Biochemist: The target is a MerR family transcriptional regulator from Bacilli, possibly one domain of it: MSKYTTGEIAKLCNVSIRTVQFYDSKKILMPTEVTQGGRRMYSEEDSKKLQLICLLKSLGLKLKDIKDILDSNYANSTLQLILSEQSRV

The starting design is a 94-residue minibinder: SSPFMERIARLARENFPIDFAQPLGEDLILIIRLGKLPEEEARRLAERLRRRMEERFRRELESGELEMRAKLGRAEPGTYYYIVKFRDNRPLLQ

Folding the sequences together gives this model.
Amino acid sequence: MSKYTTGEIAKLCNVSIRTVQFYDSKKILMPTEVTQGGRRMYSEEDSKKLQLICLLKSLGLKLKDIKDILDSNYANSTLQLILSEQSRV
Amino acid sequence: SSPFMERIARLARENFPIDFAQPLGEDLILIIRLGKLPEEEARRLAERLRRRMEERFRRELESGELEMRAKLGRAEPGTYYYIVKFRDNRPLLQ
Repeated sequence: MSKYTTGEIAKLCNVSIRTVQFYDSKKILMPTEVTQGGRRMYSEEDSKKLQLICLLKSLGLKLKDIKDILDSNYANSTLQLILSEQSRV
Repeated sequence: SSPFMERIARLARENFPIDFAQPLGEDLILIIRLGKLPEEEARRLAERLRRRMEERFRRELESGELEMRAKLGRAEPGTYYYIVKFRDNRPLLQ
């Protein structure tokens, strides 16, 4: 369920509206829903994601690396582990 | 978060020096600060952590219920983090 407009999630996470819009344009954090009127709506899960982005940025990670962490397509995979275990015998 | 993923998080905290853990949808993000050290030592430590985590959660990983991905992250010069994402795959196995 969508809970926040762009302004609301920005305020909640103590970032500028421009920062939220930037993350959307870079496909780092996109709204859960865009209404017929074009209003961007973010979920509670999106607010947790934005808080994680802010934390990782504060640690000094670059946005490219932050996007990689949020992306489901990491190189290390469970499938590779299973195949490696079986092929070693 | 689900009881399954809450158990994963609890076991991870009990067996590894987790500095930060955050559920995110079907994922659980875990971060271990490795500290300031040469990159080659950070890589070796990350590999040992990966093997220990894969062994600790071997049953769940082999069953496909849990998916694990990990990355060695570099922050300020010489500071490294081991970042792990666990995904609850049980909905996909239905």

Where do they meet?

Structural biologist: The binder's strands lie against a mostly helical surface, where target L52, L55, L59 and I69 are flanked by charged residues and a loop bearing Y74. All structures and binding changes here are model predictions, not observations.

Biochemist: What do L24P and E62K do together?

Structural biologist: They are computed to be unfavorable, leaving no reliable pose. Binder L24 rests against target E45, K48 and K49, and proline may distort its strand. Binder E62 has no stable contact to lose.

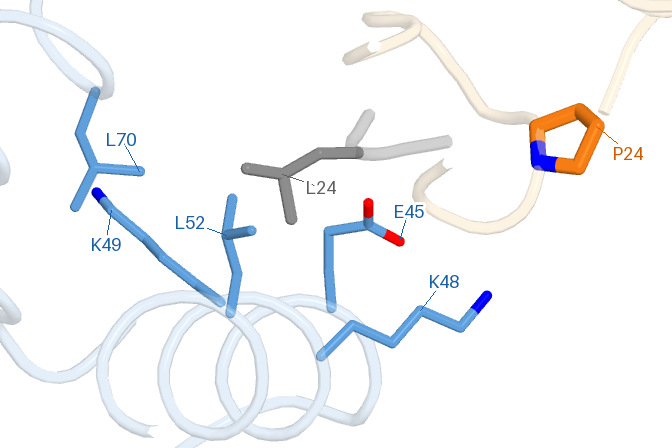
L24P overlaid on the parent's pose near target E45, K48, K49, L52 and L70, with the old side chain gray, the new orange and target residues blue. Each close-up shows one of several predicted models, with close polar atoms joined by dashes; the discussion ignores those that don't recur across predictions.

Biochemist: And E76L?

Structural biologist: It is computed to be unfavorable, again without a dependable pose. The binder's loop glutamate only grazes target L59, so contacts don't explain this.

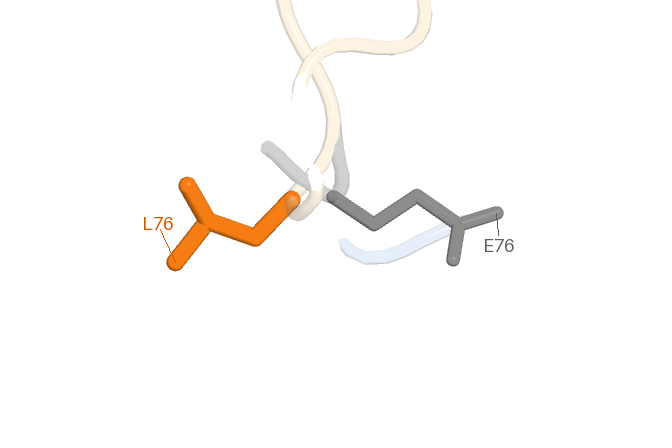
E76L overlaid on the parent's pose, with no target residue close enough to show.

Biochemist: What about L61M, in the binder's second helix?

Structural biologist: That is computed to be neutral. The pose shifts, but neither side chain touches the target consistently, and the parent stays.

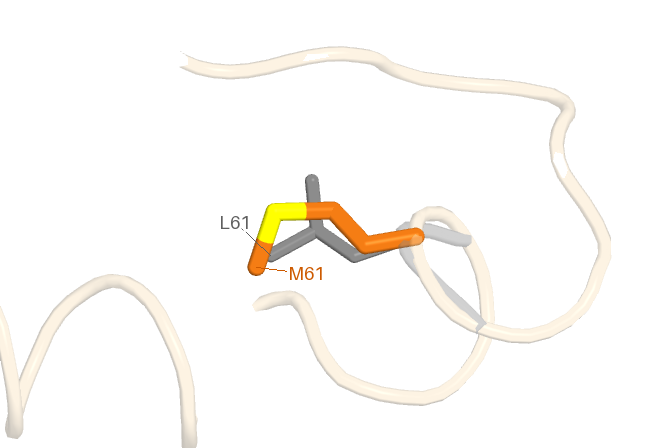
L61M, with the parent overlaid on the mutant's pose and no target residue close enough to show.

Biochemist: Suppose R48E comes with A75N?

Structural biologist: The pair is computed to be unfavorable, and the pose becomes uncertain. Binder R48 has no lasting contact, while A75 sits against target G60, where asparagine may fit poorly. Either substitution could be responsible.

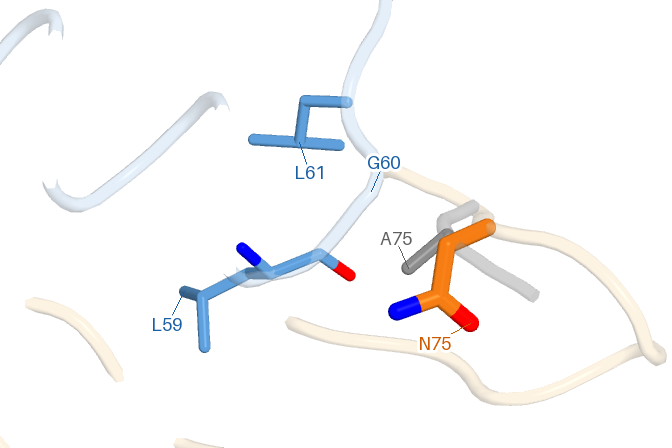
A75N overlaid on the parent's pose beside target L59, G60 and L61.

Biochemist: How about Q22M with E62A?

Structural biologist: This mutant is computed to be unfavorable, with no trustworthy pose. Binder Q22 only brushes target K48 and E62 has no regular partner, so the cause is unclear.

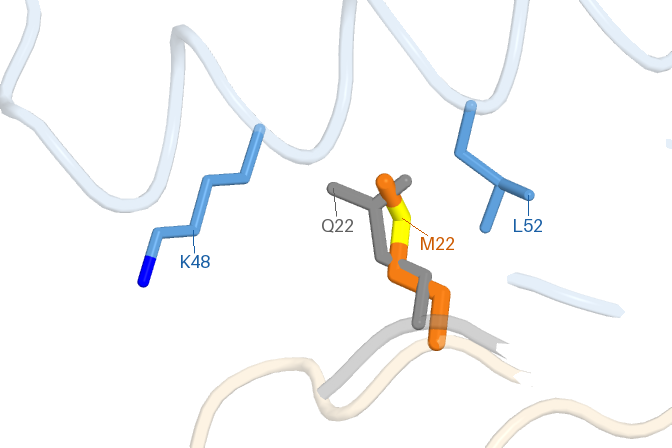
Q22M near target K48 and L52.

Biochemist: What happens with F20H and E67R?

Structural biologist: Together they are computed to be favorable, and become the parent. Binder F20 touches target L52 and L55; histidine keeps L55, while binder Q22 takes up L52 in a shifted pose. Position 67 trades target T78 for Y74, whose ring can suit arginine's flat, charged tip. Neither substitution can be credited alone.

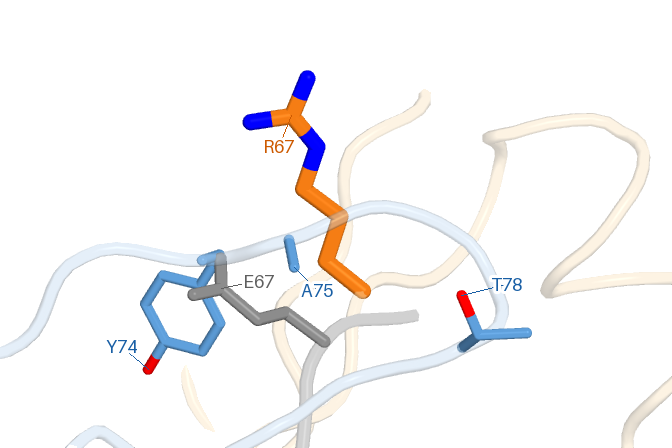
E67R near target Y74, A75 and T78.

Biochemist: And E62L?

Structural biologist: It is computed to be favorable and is carried forward. Where glutamate had no firm contact, leucine meets target L83, probably burying nonpolar surface. The pose shifts, and binder R69 gains hydrogen bonds to the backbone of target D68 and D71.

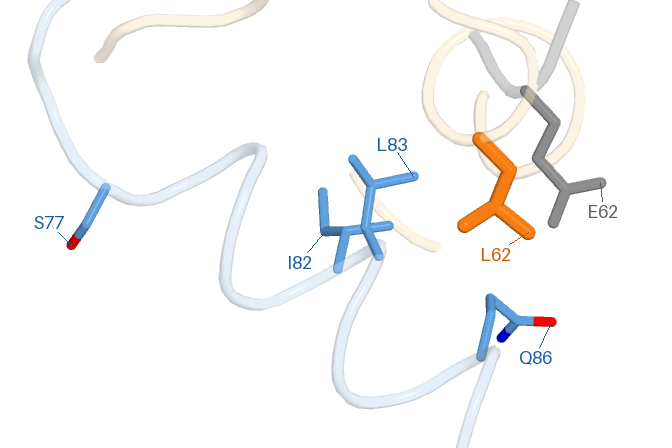
E62L near target S77, I82, L83 and Q86.

Biochemist: How does I29M fare, in the second strand?

Structural biologist: The change is computed to be unfavorable. Methionine keeps isoleucine's contact with target L52 and adds I69, but binder R69 loses its salt bridge to target D68 and its bond to D71. Isoleucine's branched shape may support the strand better.

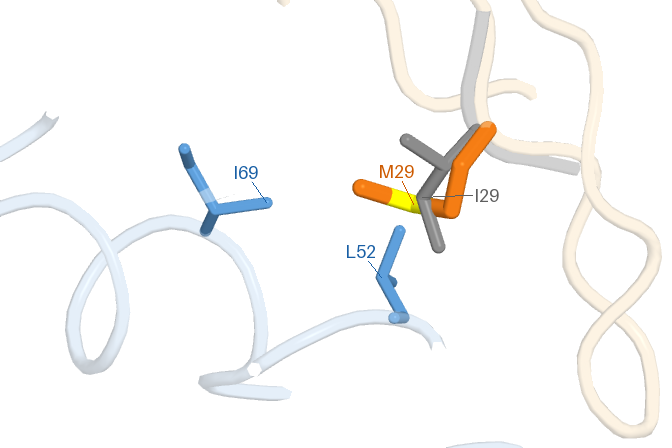
I29M beside target L52 and I69.

Biochemist: What of D27M with E54Y?

Structural biologist: The combination is computed to be unfavorable. Methionine cannot keep binder D27's hydrogen bond to target Y74. At helical position 54, which only skimmed target T78, tyrosine reaches L81 and S84, but binder R69 loses both bonds to the target backbone. The polar losses may outweigh the packing.

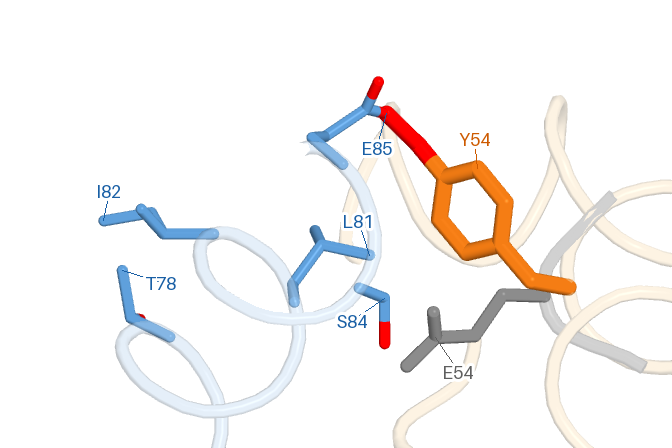
E54Y near target T78, L81, I82, S84 and E85.

Biochemist: And A75N alone?

Structural biologist: By itself it is computed to be unfavorable. Alanine's contact with target G60 gives way to packing and a backbone hydrogen bond with L59. Meanwhile binder Q22 leaves target L52 and binder R69 releases target D71, suggesting that the larger side chain unsettles the fit.

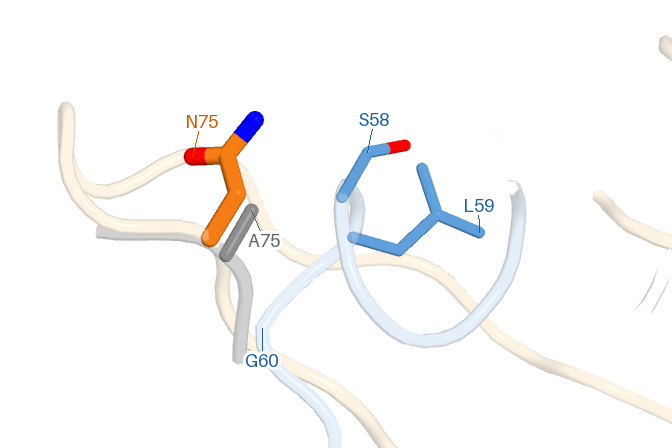
A75N near target S58, L59 and G60, with the parent overlaid on the mutant's pose.

Biochemist: What about L24P alone?

Structural biologist: That too is computed to be unfavorable. Of leucine's partners, target E45, K48 and K49, proline only grazes K48. Binder G25 loses its backbone hydrogen bond to target E45, and binder E26 approaches that like charge. Proline, rigid and lacking an amide hydrogen, probably reshapes the strand's end.

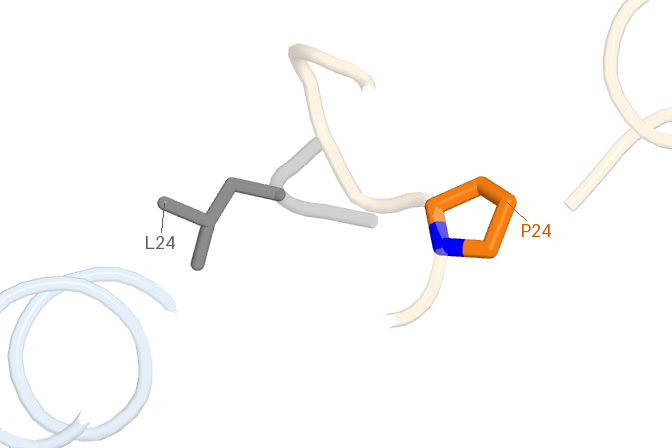
L24P, with the parent overlaid on the mutant's pose and no target residue close enough to show.

Biochemist: How do E54D and R69T compare?

Structural biologist: Jointly they are computed to be neutral, so the parent stands. Threonine retains target Y74 but gives up arginine's links to D68 and D71, while aspartate 54 meets target L81. Gains may offset losses, or those links may matter less than they seemed to.

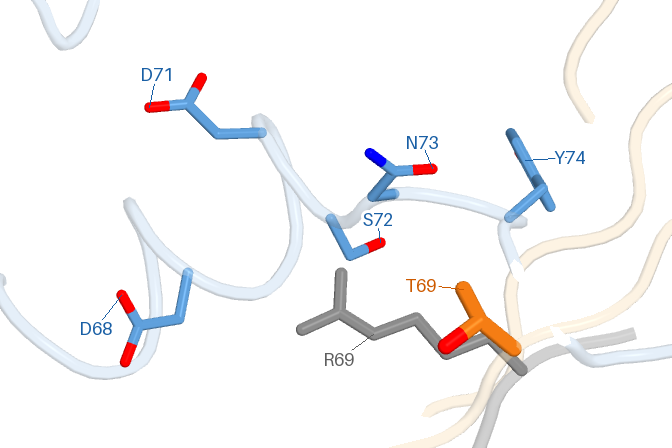
R69T near target D68, D71, S72, N73 and Y74.

Biochemist: And D27W?

Structural biologist: Tryptophan there is computed to be unfavorable. It loses aspartate's hydrogen bond to target Y74 and scarcely reaches S72. The pose shifts, pulling binder R67 off Y74 too. As with methionine, a small hydrogen-bond acceptor seems the better fit.

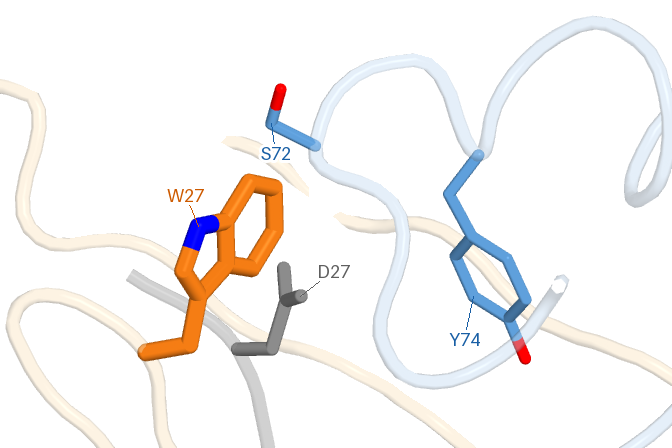
D27W near target S72 and Y74.

Biochemist: What does G73Y do, in the third strand?

Structural biologist: It is computed to be strongly favorable, giving a new parent. Glycine hardly reaches target L61, whereas tyrosine lies against L61, D65, D68 and I69 and hydrogen-bonds to D68. The ring apparently fills vacant space while its hydroxyl suits the acidic rim, although binder K71 loses its salt bridge to target D65.

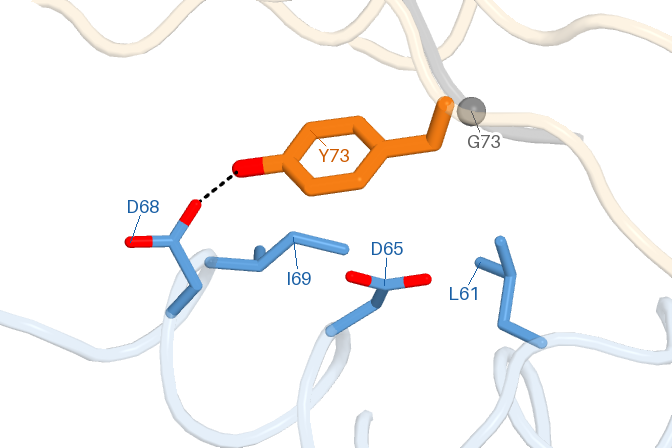
G73Y among target L61, D65, D68 and I69.

Biochemist: And R69F?

Structural biologist: This is computed to be neutral and is not kept. Phenylalanine forfeits arginine's salt bridge and hydrogen bond to target D68 but stays on Y74 and adds S72. With the threonine mutant, this suggests the charge is dispensable.

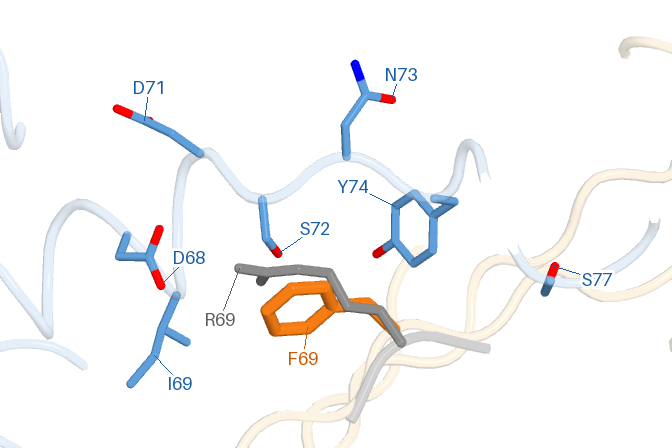
R69F near target D68, I69, D71, S72, N73, Y74 and S77.

Biochemist: What about E76Q?

Structural biologist: It is also computed to be neutral, leaving the parent in place. Both residues hydrogen-bond to target G60 backbone to backbone, which needs no side-chain charge.

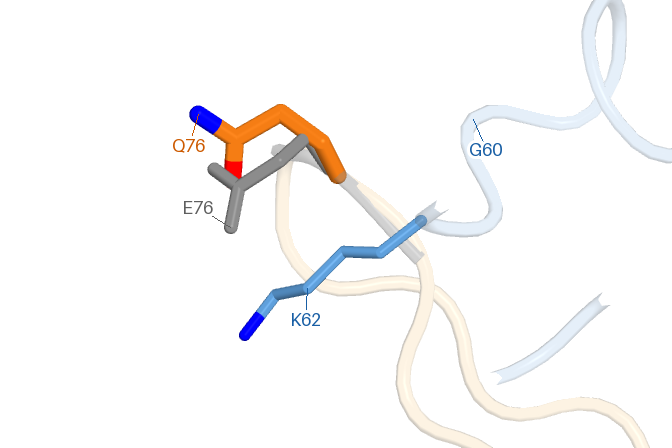
E76Q near target G60 and K62.

Biochemist: Which design comes out best overall?

Structural biologist: The one carrying F20H, E62L, E67R and G73Y, computed to be far more favorable than the start, with a confidently predicted interface: SSPFMERIARLARENFPIDHAQPLGEDLILIIRLGKLPEEEARRLAERLRRRMEERFRRELLSGELRMRAKLYRAEPGTYYYIVKFRDNRPLLQ

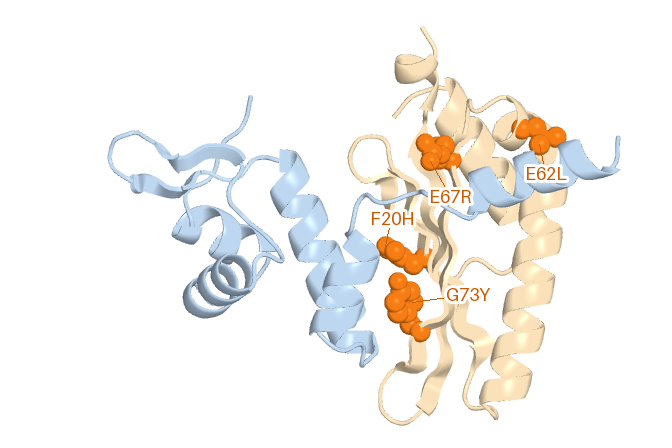
The final complex, with the target pale blue, the binder pale orange and substituted side chains as orange spheres.

Biochemist: So what does this target want from a binder?

Structural biologist: The predictions favor tyrosine at binder position 73, covering target L61 and I69 and bonding to D68, and leucine at 62, which ends up against target L81, I82 and E85. They favor H20 and R67 as a pair, facing target L55 and Y74 respectively. They also favor keeping binder L24 against target E45, K48 and K49, a small acceptor at 27 for target Y74, isoleucine at 29, and alanine at 75 beside target G60.

Binder positions 61 and 69 appear more forgiving, and 76 tolerates glutamine. The substitutions to avoid are proline at 24, bulky nonpolar residues at 27, methionine at 29, asparagine at 75 and, at least in the starting design, leucine at 76.